The target is a polymerase nucleotidyl transferase domain-containing protein from the Terrabacteria group.

Target sequence: MEKRIRDELNILKDIIVDTVPVEQIFLFGSYINGTPHADSDLDIYVVIPENTDIREIDAMKLIHRAIRDKKTMPVDVIVSKRNKFNQRKSTPTIERQIAQEGLLLYG

Starting minibinder, 84 residues: QSLQEIAKEFAKVLNKKSKRRFKTYHVLHLMEDYLEDPKKYERQLEEDAEEDEDPDDPNSPLYYQRFFLKEFKEFKVEKGLLNQ

This is the structural model for those sequences.
Amino acid sequence: MEKRIRDELNILKDIIVDTVPVEQIFLFGSYINGTPHADSDLDIYVVIPENTDIREIDAMKLIHRAIRDKKTMPVDVIVSKRNKFNQRKSTPTIERQIAQEGLLLYG
Amino acid sequence: QSLQEIAKEFAKVLNKKSKRRFKTYHVLHLMEDYLEDPKKYERQLEEDAEEDEDPDDPNSPLYYQRFFLKEFKEFKVEKGLLNQ
């Protein structure tokens, strides 16, 4: 993975951690599974604590707003609480693919 | 027919109509959230509709969720996934 992409991911990770309660952050999708093309997005999955007052949809909106002016390329963010992430790992879901093949950025 | 196969088929439907590109894994994630509890999904979108928010803005944080919901309700009927 290019140094510039790694540096951008580190910046985004820091912003996300400063914005909402975070347990884990993963990179997944085209940057993990193959050579990205010109239209490739950074695909980020954020796991938040189960017992926080923040809903998944609230966290997604806050993160989207916080990274909007800092990103230099398209970024898609998915947010799930801990129990959903752990439960979905046991079936053929995107969460299982992320747990098996994703790049851990934080946690 | 698996959810992964349905998601692939539905992503093609979404991408013919949407201002933003839907990827198959994102469609699958949205389907899983909706099918787990459809009433909760719909209620969250209604409760999070802000008075200032333009629902047609492709840069809205909820654009994907709203566009998915609208089209998936029609897609379920067309595929015969709803019984009367």
């Amino acid at each position: 993975m290019e140094k510039r992409i790694r540096d951008e991911l580190n910046i985004l990770k820091d912003i996300i951690v400063d914005t909402v309660p975070v347990e884990q952050i993963f990179l997944f999708g085209s940057y993990i599974n193959g050579t990205p093309h010109a239209d490739s997005d950074l695909d980020i999955y954020v796991v938040i604590p189960e017992n926080t007052d923040i809903r998944e949809i609230d966290a997604m909106k806050l993160i989207h707003r916080a990274i909007r002016d800092k990103k230099t390329m398209p970024v898609d963010v998915i947010v799930s609480k801990r129990n959903k992430f752990n439960q979905r790992k046991s079936t053929p879901t995107i969460e299982r693919q992320i747990a098996q093949e994703g790049l851990l950025l934080y946690g | 027919q698996s959810l992964q196969e349905i998601a692939k088929e539905f992503a093609k439907v979404l991408n013919k109509k949407s201002k933003r590109r839907f990827k198959t894994y994102h469609v699958l994630h949205l389907m899983e959230d909706y099918l787990e509890d459809p009433k909760k999904y719909e209620r969250q979108l209604e409760e999070d509709a802000e008075e200032d928010e333009d629902p047609d803005d492709p840069n809205s944080p909820l654009y994907y969720q709203r566009f998915f919901l609208k089209e998936f309700k029609e897609f379920k009927v067309e595929k015969g996934l709803l019984n009367q």

The target's site mixes hydrophobic side chains (Phe28, Ile57, Ile78, Ile94) with basic ones (Arg55, Lys61, Lys84, Arg88) and acidic ones (Asp43, Asp58, Glu95). All structures and outcomes here are computed predictions, untested by experiment. Each design is built from and compared with the working design, the best so far.

## Y25I

Q: What happens when Y25I removes an aromatic ring from the binder's second helix?

A: The design ranks about level, so Tyr25 stays. Tyrosine rests against target Phe28, Asp43 and Ile94 and hydrogen-bonds to Asp43, while isoleucine reaches only Ile94. The contacts do not explain this tolerance.

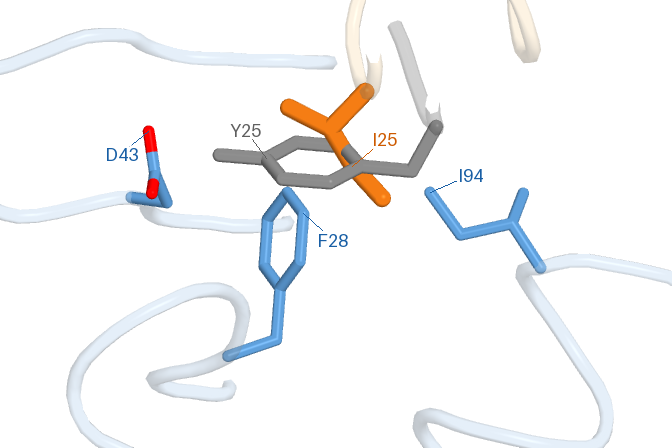
Y25I, with the old side chain gray, the new one orange, and target Phe28, Asp43 and Ile94 blue. The close-ups each come from a single predicted structure, whose polar contacts are dashed; the discussion ignores those that don't recur across predictions.

## Q44D

Q: How does Q44D, adding an acid to the third helix, fare?

A: It ranks higher and becomes the working design. Gln44 has no lasting partner, whereas Asp44 forms a salt bridge with target Arg55, as binder Glu47 now does too. Negative charge probably suits this spot.

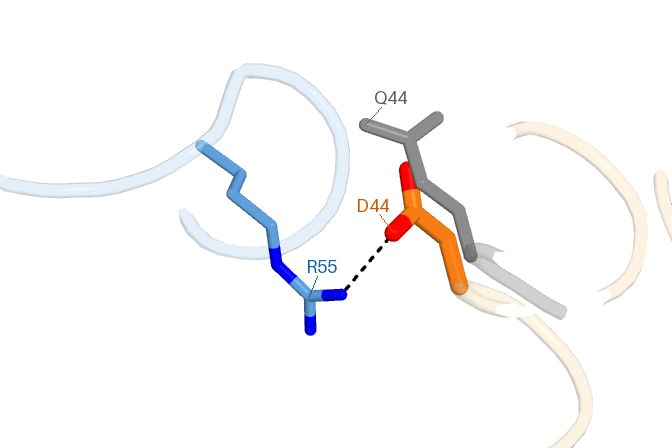
Q44D beside target Arg55.

## D44Q and D48S

Q: What comes of pairing D44Q with D48S, one helical turn along?

A: The score barely moves, and neither swap is kept. Gln44 touches target Arg55 without a salt bridge. Ser48 trades bridges to target Arg55 and Lys61 for hydrogen bonds to Arg55 and Asp58, a backbone bond with Lys61 and contact with Ile57. Losses and gains may cancel.

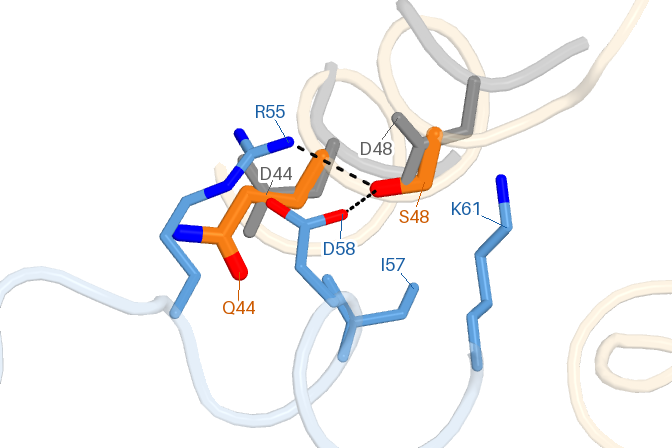
D44Q and D48S with target Arg55, Ile57, Asp58 and Lys61.

## L62V

Q: Does shortening a fourth-helix side chain with L62V matter?

A: The two designs rank alike, so Leu62 remains. Either residue lies against target Ile57 and Lys61, suggesting that the smaller one suffices.

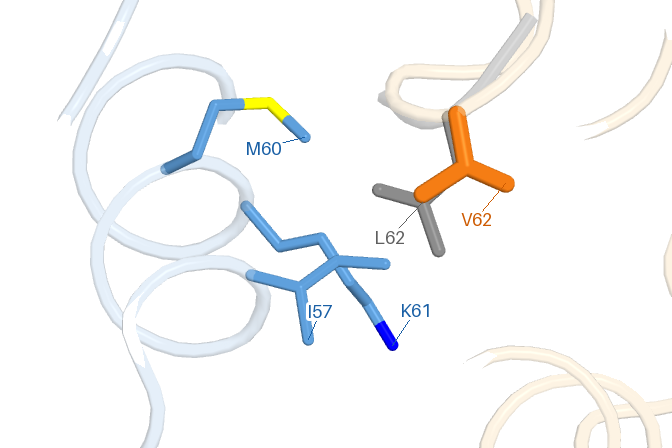
L62V near target Ile57, Met60 and Lys61.

## D48E

Q: Where does D48E, a longer acid, rank?

A: It ranks lower and is dropped. Glu48 retains the salt bridges to target Arg55 and Lys61, adding contact with Ile57 and a backbone hydrogen bond with Lys61. Its charge still sits near target Asp58, where extra length may be awkward.

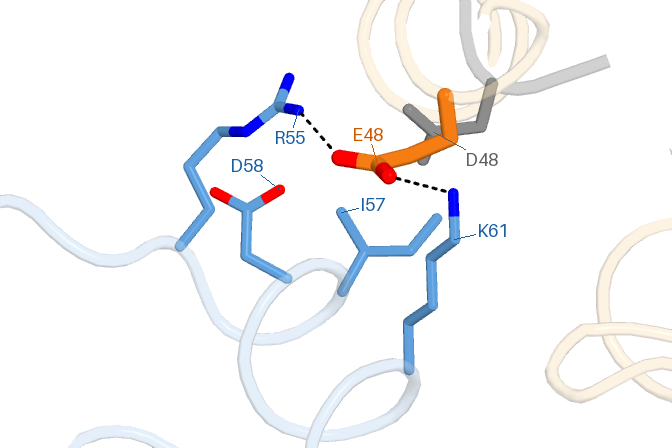
D48E among target Arg55, Ile57, Asp58 and Lys61.

## D33Y

Q: What if D33Y puts a ring on the second helix?

A: The result scores far below the working design. Asp33 pairs with target Lys84 and Arg88; with tyrosine, no reliable binding arrangement is predicted. Lost charge, added bulk or both may be responsible.

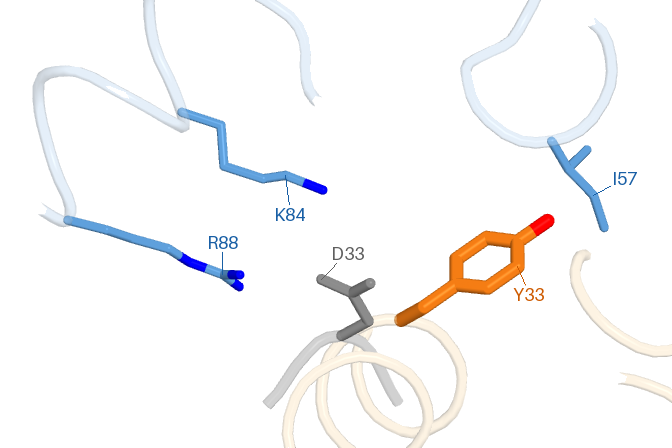
D33Y with target Ile57, Lys84 and Arg88.

## D48K

Q: How does the charge reversal D48K compare?

A: It is inferior by the score. Lys48 gains a salt bridge with target Asp58 but gives up those with Arg55 and Lys61, and brings positive charge near Arg55. Either charge seems to meet some repulsion here.

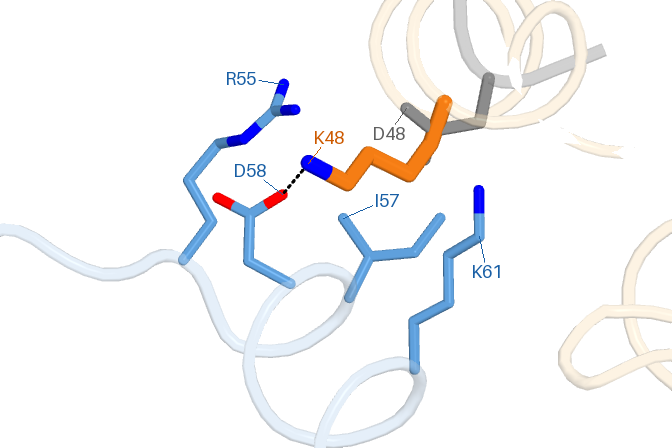
D48K amid target Arg55, Ile57, Asp58 and Lys61.

## H29E

Q: What follows from H29E in the second helix?

A: This design ranks far lower. His29 lies against target Ile78 and Ile94 and hydrogen-bonds to Glu95, while the variant yields no trustworthy model of the complex. An acid plausibly fits poorly between hydrophobic groups and another acid.

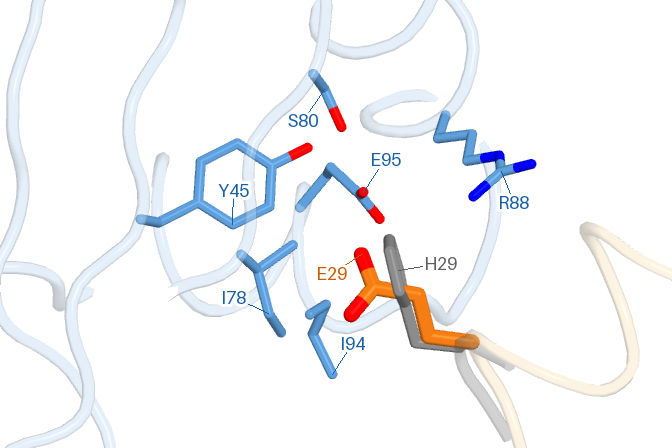
H29E laid onto the earlier design's pose, near target Ile78, Ile94 and Glu95.

## L45D

Q: And L45D, another acid on the third helix?

A: It scores below the working design. Leu45 touches target Ile57, but aspartate finds no stable partner, so the likely cost is lost hydrophobic contact.

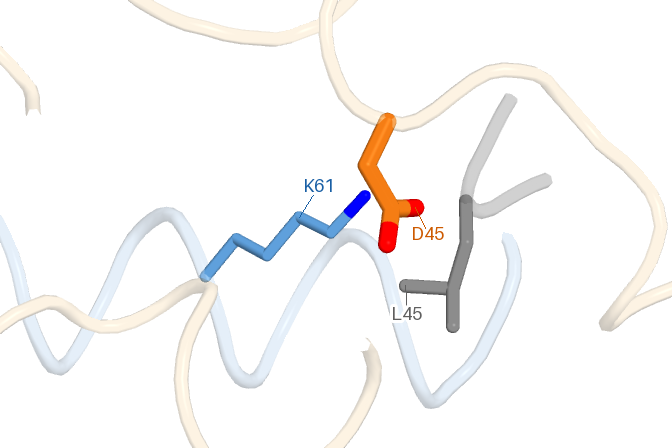
L45D near target Lys61, with the old binder laid onto the new pose.

## D48A

Q: What does D48A, leaving only a methyl group, do?

A: It is superior by the score and is carried forward. Ala48 forgoes the salt bridges to target Arg55 and Lys61, settling against Ile57 with a backbone hydrogen bond to Lys61. Escaping repulsion from target Asp58 without adding bulk may outweigh the loss.

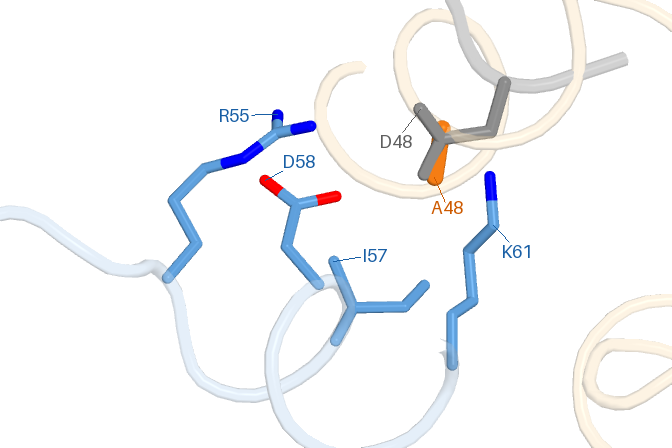
D48A facing target Arg55, Ile57, Asp58 and Lys61.

## E32N and L62V

Q: How do E32N and L62V fare together?

A: They score above the working design, and both are kept. Glu32 bridges to target Arg88 but sits near acidic Glu95; neutral Asn32 only grazes Arg88 and Thr93. Val62 preserves leucine's contacts. Elsewhere, binder Asp54 and Asp57 engage target Arg68 and His64, respectively. Since L62V was neutral earlier, relieved repulsion at position 32 is plausible, but E32N is never tested alone.

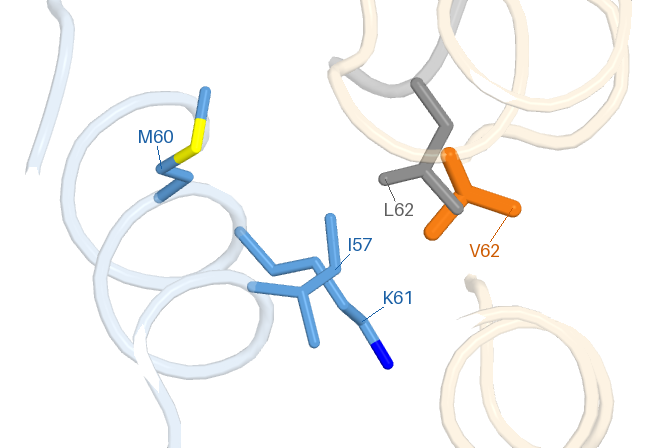
L62V beside target Ile57, Met60 and Lys61.

## A48S

Q: What is the effect of adding a hydroxyl through A48S?

A: The design ranks lower, so alanine stays. Both residues touch target Ile57 and make a backbone hydrogen bond with Lys61, leaving no local explanation. Nearby salt bridges rearrange, and binder Asp54 loses target Arg68.

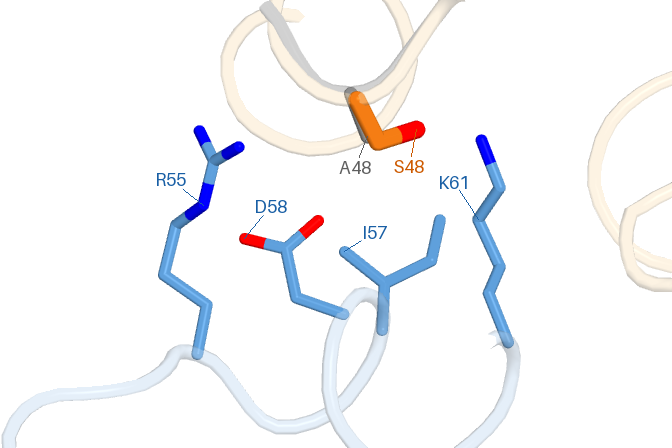
A48S with target Arg55, Ile57, Asp58 and Lys61.

## D52E

Q: Does lengthening a loop acid with D52E shift the ranking?

A: It is roughly a tie, and Asp52 remains. Either acid merely brushes target Lys61.

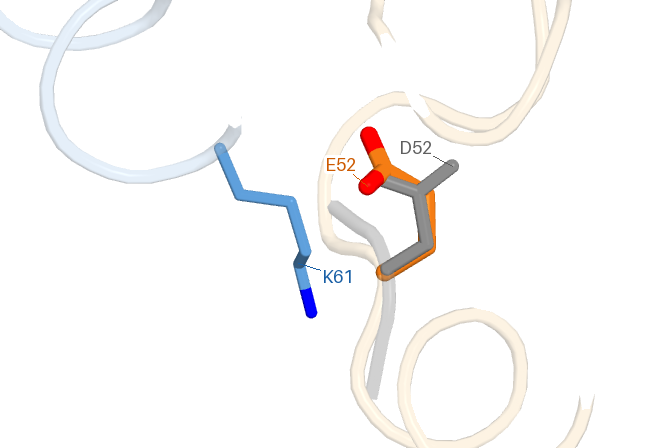
D52E near target Lys61.

## F10L

Q: What about F10L in the first helix?

A: It scores about the same and is not adopted. Neither side chain holds a contact with the target.

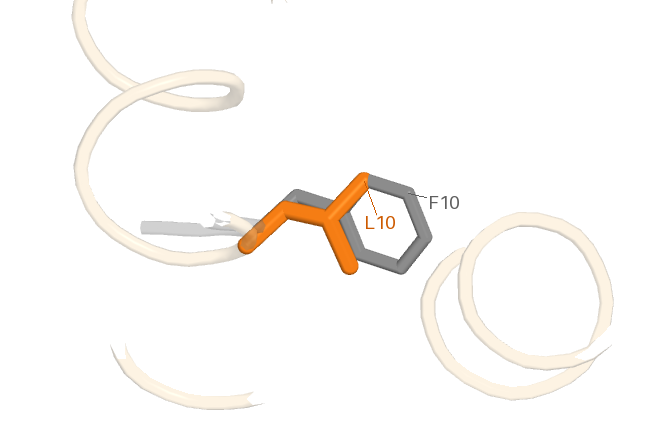
F10L, with no target residue close enough to draw.

## Q4I and D44I

Q: Where do two isoleucines, Q4I and D44I, place the design?

A: It is far inferior by the score. Ile4 loses glutamine's hydrogen bond to the backbone of target Pro92. Ile44 loses the salt bridge to target Arg55 and only skims that residue and Ile57. Bridges to target Arg65 and Arg68 also vanish. Neither swap can be blamed alone.

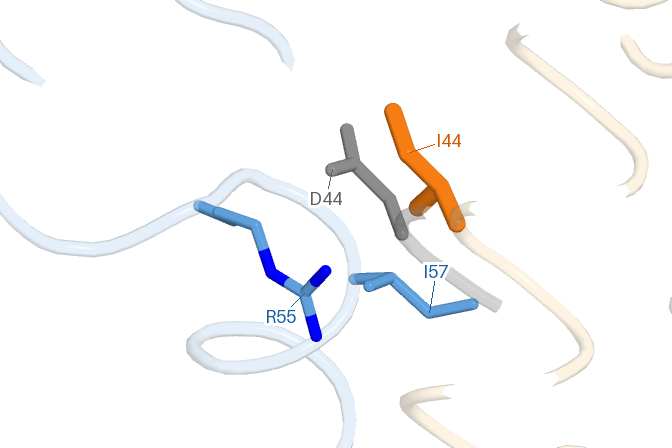
D44I beside target Arg55 and Ile57.

## D44E

Q: How does D44E, the same charge with longer reach, compare?

A: It ranks about even, and Asp44 stays. Glu44 rests on target Arg55 without the salt bridge, suggesting that nearby negative charge matters more than exact pairing.

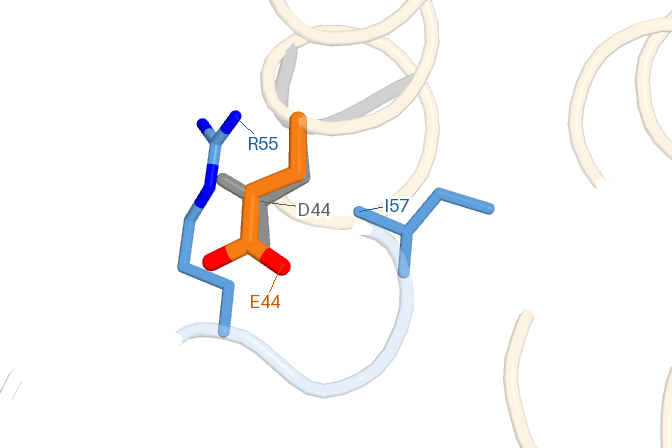
D44E near target Arg55 and Ile57.

## What the target wants

The best design carries Q44D, D48A, E32N and L62V. It ranks far higher than the start, with a confidently predicted interface.

Final sequence: QSLQEIAKEFAKVLNKKSKRRFKTYHVLHLMNDYLEDPKKYERDLEEAAEEDEDPDDPNSPVYYQRFFLKEFKEFKVEKGLLNQ

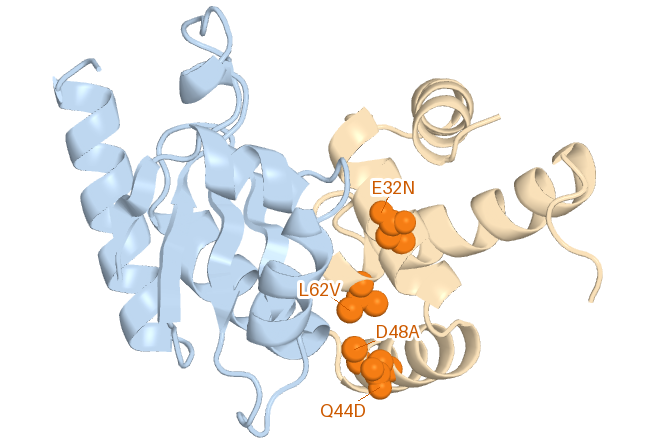
The final complex, with the target pale blue, the binder pale orange and side chains differing from the start as orange spheres.

On the binder's second helix, the predictions favor His29 against target Ile78, Ile94 and Glu95, and Asp33 facing target Lys84 and Arg88. On the third, they favor an acid at position 44 beside target Arg55, leucine over aspartate at 45, and small, nonpolar alanine at 48 against target Ile57. Binder position 62 accepts leucine or valine, and 25 accepts tyrosine or isoleucine. Binder Arg20, Lys23, Glu36, Glu47, Glu53 and Asp54 supply modelled salt bridges, though no swap tests them.

The predictions most strongly disfavor glutamate at 29, tyrosine at 33, and isoleucines at 4 and 44 together. They also argue against either charge at 48, where the target's acidic and basic groups lie side by side.